Student: How does a small protein grip a patch of oily, aromatic side chains with positive charges at its edges? That is the site on this alphaproteobacterial polyketide cyclase/dehydrase.

The target: MPTNLETLVHIAAPAIAVFARLDDQTRLGAHMERPSPMMGGGRMTFEFDGRRGQAIGSHIKMGGSAFGISLYVDEVVTEREPPRRKAWETVGHPRLLVVGAYRMGFDITPVAGGSDLRVWIAYNLPPGLLGRWLGPFLAPFYAKWCVGQMARDAATYFAQSHSL

The starting 69-residue binder: GRELSEEEMVAIVRAMLRAFKRENAGEVVYFKIDVEGLKVEVRFDENGEVDEEEYIEAFRRALRRYRSR

Backbone model:
């Protein structure tokens, strides 16, 4: 059974603006393109198909490294309902260190004063003995970091821009 | 494919814990971990305090229990 993690943040902006920001996967996943201690100083880079992750069936590919280990994942957009929600999931056999196959997404709920953003992940542990041992101890931190960074990056962006 | 030693795995665990603490200060985090019947519960408080060595010792204990089977 997959493990589920989420984070919730209030954003002082309308749902349509929040969706437009997060629908750009390079902005949503910017934390993965920066060298990071969570990646052992490594990073991931994106490769998009012609729809750039902005349509159901669009692919988002990422390759890179963490802790000197080569990583690769291919994701496909499975749900997209502007301005409310988007979801994507891994396809094939991801080559990741601490998580295996996963689904991710966000939901945006209009509320008084703006929007409530929920960013979530449902992940499996990686196969193999190495991933099995590092996975249980590291995956919760990695998953929480990922969804947390996505939510914080969005909240920070709109906090700086909301007075405009 | 290179195999990681216990000490290499511990170094990764330690590095990621430190990075997580730095990047998620102020967040309360609670995990339950079940590795082949060995149950470990970990709690980080809102001040970001966690006993890193206690967590690493739990990891070593889980790994050694597996290897002794």
């Amino acid at each position: 059974m997959p493990t589920n993690l989420e984070t919730l943040v209030h954003i002082a902006a309308p749902a349509i603006a929040v969706f437009a920001r997060l629908d750009d996967q390079t902005r949503l996943g910017a934390h993965m393109e920066r060298p990071s201690p969570m990646m052992g100083g490594g990073r991931m880079t994106f490769e998009f198909d012609g729809r750039r992750g902005q349509a159901i069936g669009s692919h988002i590919k990422m390759g890179g490294s963490a802790f000197g280990i080569s990583l690769y994942v291919d994701e496909v957009v499975t749900e997209r309902e502007p301005p409310r929600r988007k979801a994507w999931e891994t396809v094939g056999h991801p080559r990741l260190l601490v998580v295996g196959a996963y689904r991710m997404g966000f939901d945006i709920t209009p509320v008084a004063g703006g929007s409530d953003l929920r960013v979530w992940i449902a992940y499996n542990l990686p196969p193999g003995l190495l991933g099995r041992w590092l996975g249980p101890f590291l995956a919760p931190f990695y998953a929480k970091w990922c969804v947390g960074q996505m939510a914080r990056d969005a909240a920070t962006y709109f906090a700086q821009s909301h007075s405009l | 494919g290179r195999e990681l030693s216990e000490e290499e795995m511990v170094a990764i665990v330690r590095a990621m814990l430190r990075a997580f603490k730095r990047e998620n200060a102020g967040e309360v985090v609670y995990f339950k971990i079940d590795v082949e019947g060995l149950k470990v519960e970990v709690r980080f408080d809102e001040n970001g305090e966690v006993d890193e060595e206690e967590y690493i010792e739990a990891f070593r204990r889980a790994l050694r229990r597996y290897r002794s089977r």

Tutor: We can compare mutations of the binder, though every structure and verdict on binding is computed, not measured.

Student: In the binder's second helix, F59 touches target W133 and F137, and L63 touches W133. Does F59W with L63Y compromise predicted binding?

Tutor: No, it roughly matches the start, which remains the working design. Both keep their partners, and W59 hydrogen-bonds to W133's backbone. Binder E23 loses its hydrogen bond to target W145, perhaps offsetting that.

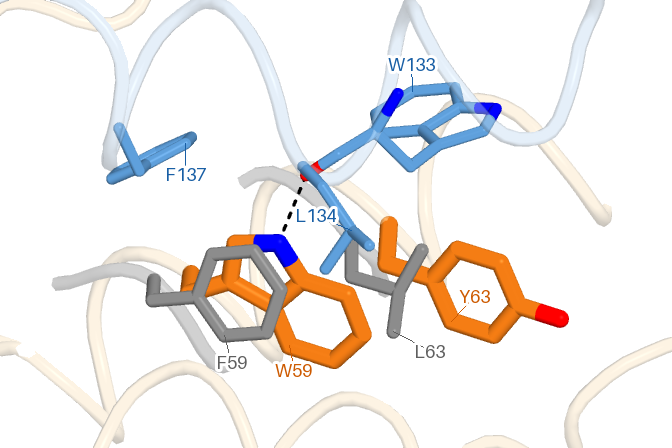
F59W and L63Y beside W133, L134 and F137, with old side chains gray, new ones orange and target residues blue. In every panel, a dashed line is a polar contact in that particular model; only those that persist from model to model count as bonds in the text.

Student: Binder V29, in the first strand, has no steady contact. Y55, in the second helix, touches target F137 and F141 and hydrogen-bonds to F137's backbone. Is V29L with Y55F expected to keep, gain or lose binding?

Tutor: Likely to gain, so both carry forward. F55 keeps the ring contacts without the hydrogen bond, and L29 grazes target K144, though binder E27 loses its salt bridge to target R152. A greasier face may suit this site, but either mutation could be responsible.

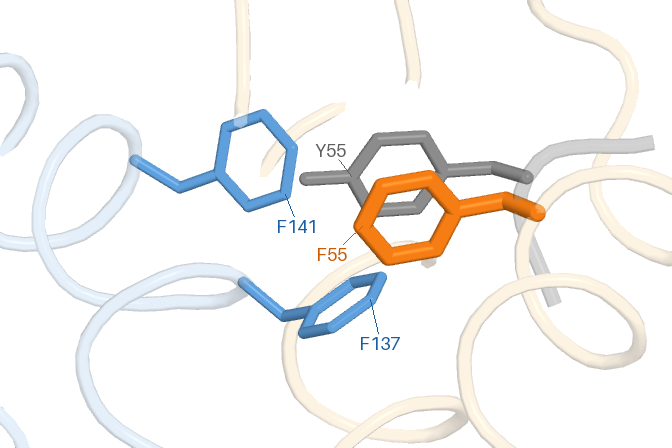
Y55F beside target F137 and F141.

Student: In the first helix, M9 touches target L134 and E23 touches target W145. Would M9L with E23M help or hurt?

Tutor: Hurt, in the prediction. No reliable pose emerges, so contacts cannot explain why.

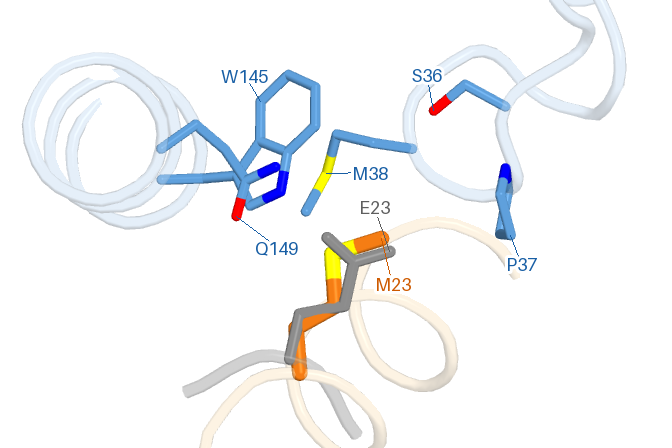
E23M near target P37, M38 and W145.

Student: Binder F59 now lies against target W133, L134 and F137. In what direction, if any, would F59L move binding?

Tutor: Sharply downward, as modelled. The placement is uncertain, but leucine probably cannot replace a broad ring between aromatic neighbors.

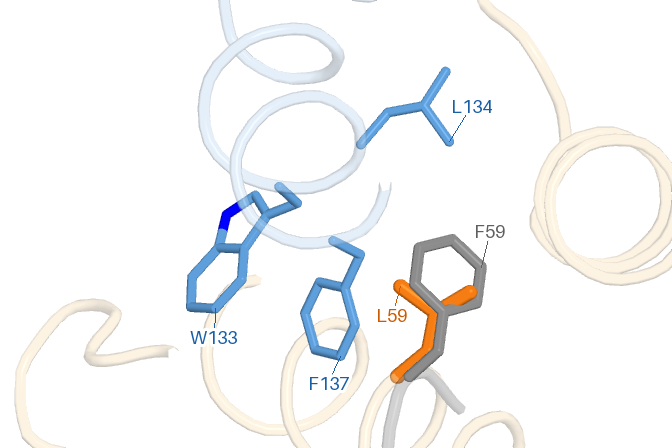
F59L beside target W133, L134 and F137.

Student: Binder E3, in a loop, has no steady contact, and Y66, in the second helix, touches target W133. True or false: E3G with Y66F strengthens predicted binding.

Tutor: False; it is essentially unchanged, and we keep neither. G3 makes no lasting contact, while F66 touches target R132 and W133. The tyrosine hydroxyl seems dispensable.

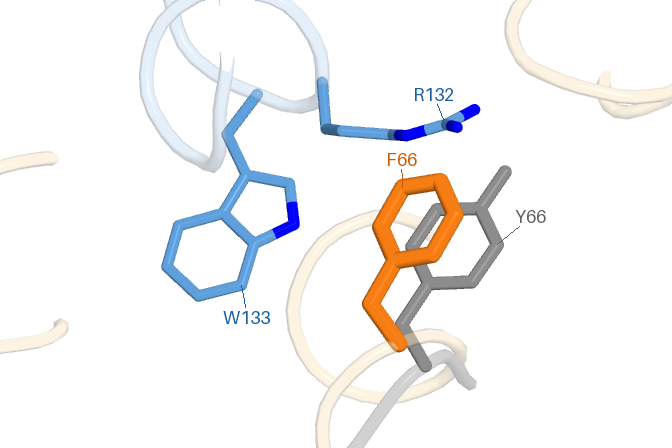
Y66F beside target R132 and W133.

Student: Tag Y66W alone, replacing that same ring against target W133: better, worse or tie?

Tutor: A predicted tie, so Y66 stays. W66 also touches target R132 and W133, suggesting that extra ring area buys little here.

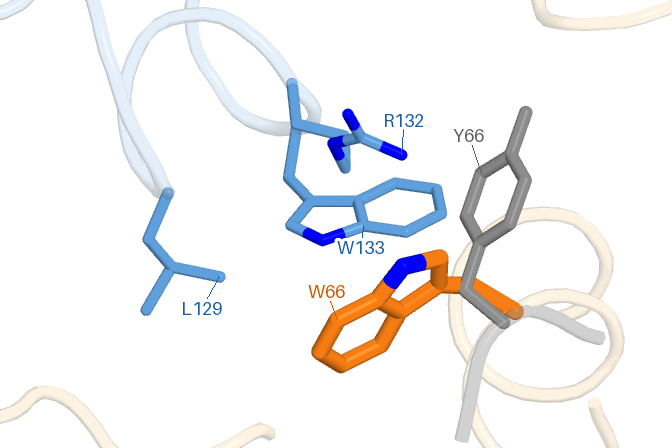
Y66W beside target L129, R132 and W133.

Student: Binder F20, in the first helix, touches target F141 and K144. Does F20W compromise binding?

Tutor: No, it is a large predicted improvement and joins the working design. W20 spans target M38, F141 and W145, where the larger indole probably fills space better. Nearby, binder N24 hydrogen-bonds to target R152, and binder E27 switches its salt bridge from K144 to R152.

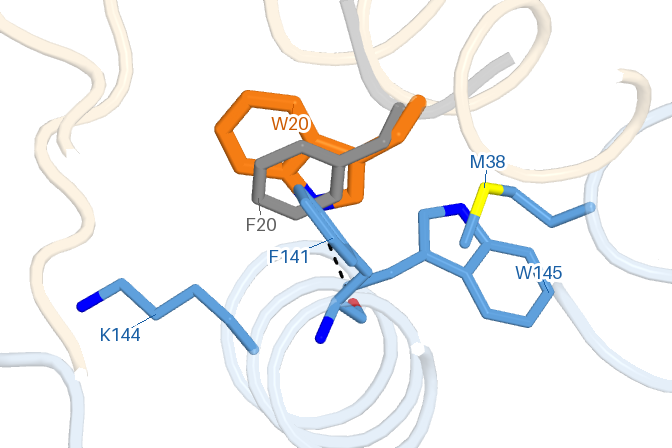
F20W among target M38, F141, K144 and W145.

Student: With W20 on those three residues and I56, in the second helix, lacking steady contact, should W20F with I56V keep, gain or lose binding?

Tutor: It is expected to lose a great deal. V56 stays off the interface. F20 still reaches all three, plus target K144, but binder N24's bond to target R152 disappears. Since tryptophan alone helps so much, its removal is the likelier cause.

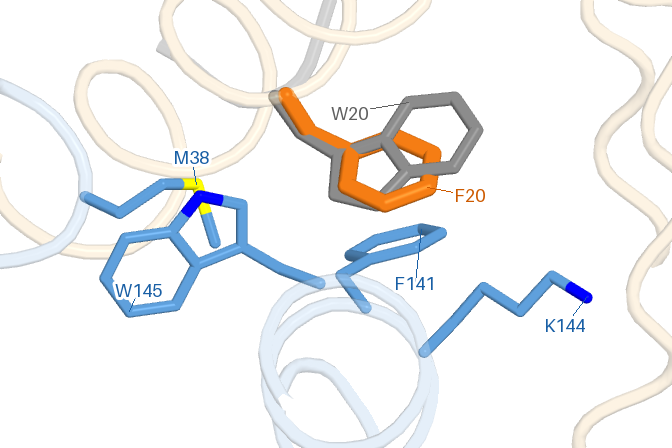
W20F among target M38, F141, K144 and W145.

Student: F59 still touches target W133, L134 and F137. With W20 present, would F59L help or hurt?

Tutor: Hurt badly, by the prediction. L59 retains only F137, supporting the idea that leucine covers too little of this patch.

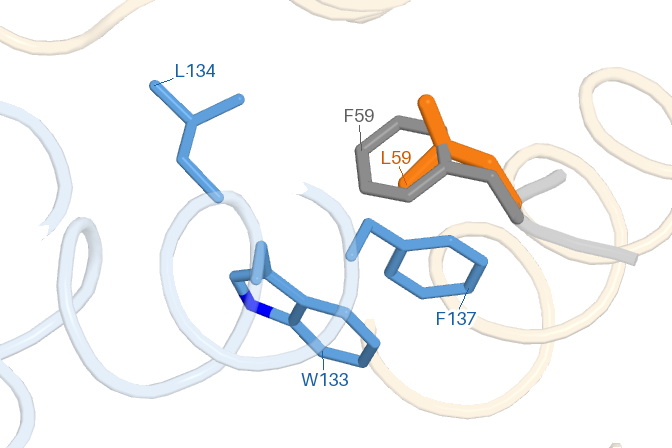
F59L beside target W133, L134 and F137.

Student: Binder I12, in the first helix, touches target F67, and E27, in a loop, pairs with target R152. Which way, if any, would I12A with E27Q move binding?

Tutor: The prediction moves downward. A12 still touches F67, but binder A15 and M16 lose it, and neutral Q27 only brushes target T7, K144 and R152. Thinner packing, the missing salt bridge or both could be responsible.

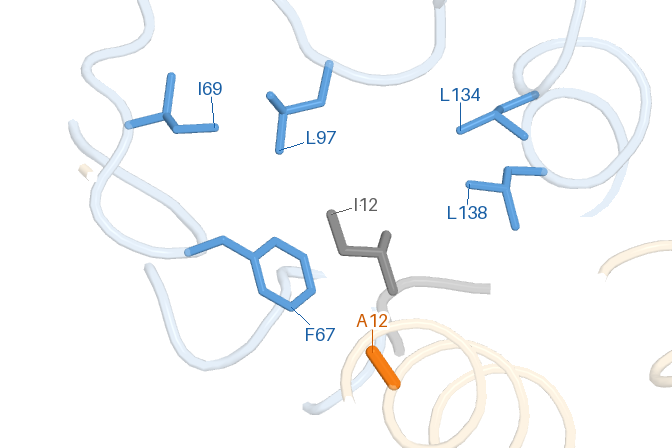
I12A near target F67, I69 and L134.

Student: Binder F59 covers target W133, L134 and F137, and L63 adjoins W133. True or false: F59I with L63V strengthens binding.

Tutor: False; predicted binding gets much weaker, without a trustworthy pose. That fits a need for a ring at 59, though L63V may contribute, and both replacements are beta-branched, which helices tend to disfavor.

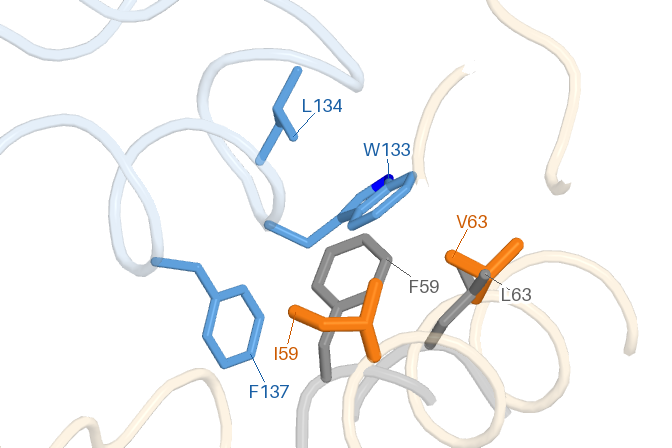
F59I and L63V beside target W133, L134 and F137.

Student: M16, in the first helix, touches target M38, F67 and L138. V35, in the first strand, touches target W133 and P136. Is M16I with V35L better, worse or a tie?

Tutor: A tie in the model, so neither is adopted. I16 keeps all three partners, while L35 keeps only P136. These positions apparently tolerate some hydrophobic reshaping.

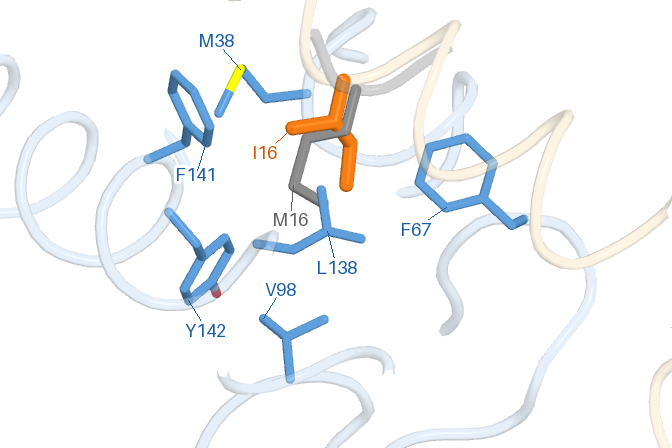
M16I among target M38, F67 and L138.

Student: In the first strand, L29 and F31 both touch target P140 and F141, and L29 also reaches K144. Does L29Q with F31M compromise binding?

Tutor: Yes, severely, in a prediction that finds no convincing pose. A polar amide and a flexible chain may cover those target rings poorly, but their effects cannot be separated.

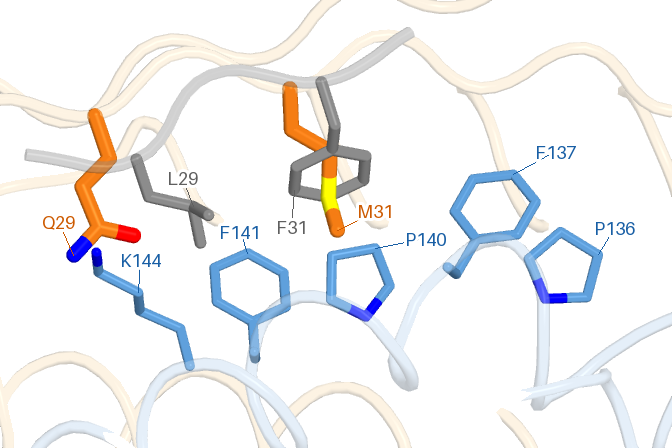
L29Q and F31M, laid onto the earlier design's pose, near target P140, F141 and K144.

Student: In the first helix, I12 touches target F67 and L17 touches target F141. Is I12Y with L17K expected to keep, gain or lose binding?

Tutor: Likely to lose heavily, and the binder's position is unresolved. Lysine may bury a charge beside F141, or tyrosine may crowd F67.

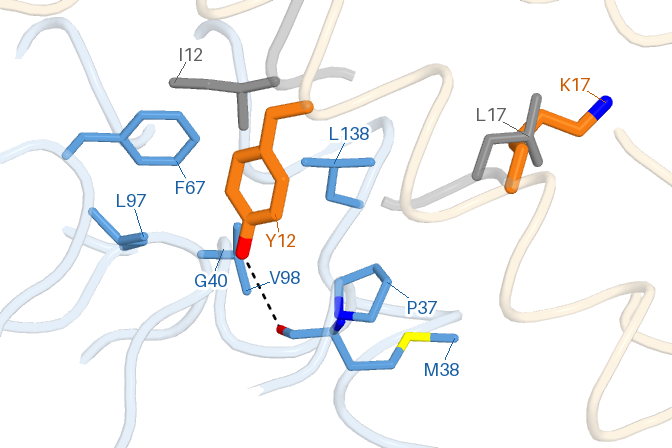
I12Y and L17K near target M38, F67 and L138.

Student: Binder W20 touches target M38, F141 and W145, while L29 touches target P140, F141 and K144. Would W20Y with L29V help or hurt?

Tutor: The predicted harm is large. Y20 reaches only F141 and K144, V29 has no stable contact, and binder N24 and E27 both release target R152. Both smaller side chains plausibly leave gaps.

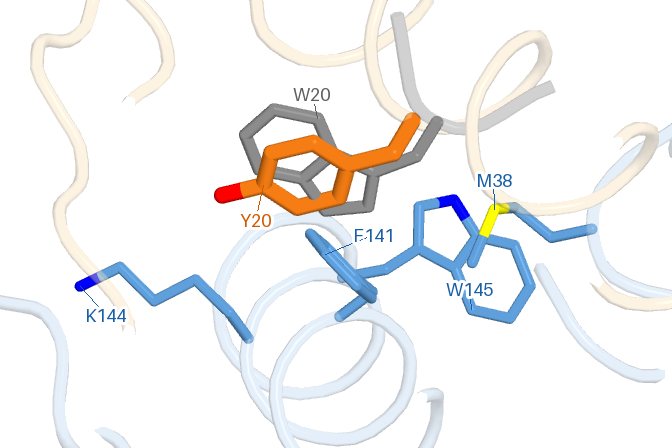
W20Y among target M38, F141, K144 and W145.

Student: Binder M9 touches target L134, and Y66 now touches target R132 and W133. In what direction, if any, would M9Q with Y66T move binding?

Tutor: Upward, as computed, and both carry forward. Q9 keeps L134, and T66 hydrogen-bonds to W133. Binder L4 gains a backbone-to-backbone hydrogen bond with target L130, and binder L38 reaches W133. The smaller threonine may let this edge settle differently, but neither mutation is tested alone.

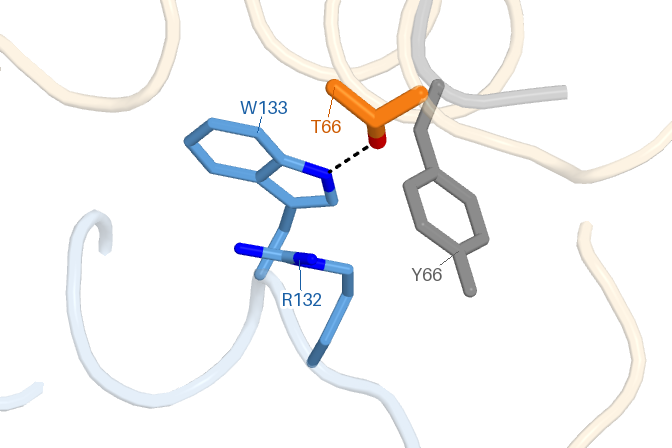
Y66T beside target R132 and W133.

Student: Which design comes out best overall?

Tutor: This one, carrying M9Q, F20W, V29L, Y55F and Y66T. It is predicted to bind far better than the start, with a confidently modelled interface.

Its sequence: GRELSEEEQVAIVRAMLRAWKRENAGEVLYFKIDVEGLKVEVRFDENGEVDEEEFIEAFRRALRRTRSR

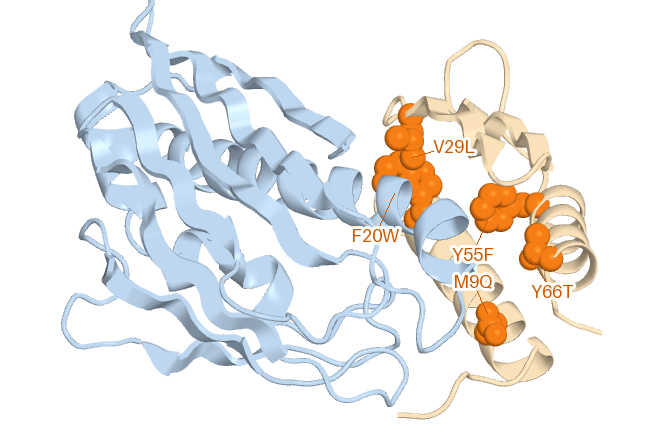
The final complex, target pale blue and binder pale orange, with side chains that differ from the start as orange spheres.

Student: So what does this target want from a binder?

Tutor: The predictions favor a broad hydrophobic face with two aromatic anchors: tryptophan at binder position 20, against target M38, F141 and W145, and a ring at 59, against target W133, L134 and F137. Single mutations support both.

Paired mutations give softer support for nonpolar L17, L29, F31 and F55 around target F141, and I12 against target F67. Binder positions 16 and 35 accept similar hydrophobic residues. At the edges, the best model has binder N24 and E27 engaging target R152, and T66 hydrogen-bonding to target W133.

The predictions disfavor smaller rings at 20 and aliphatic replacements at 59, and, less certainly, polar or charged side chains beside target F141 and losing the negative charge at binder position 27.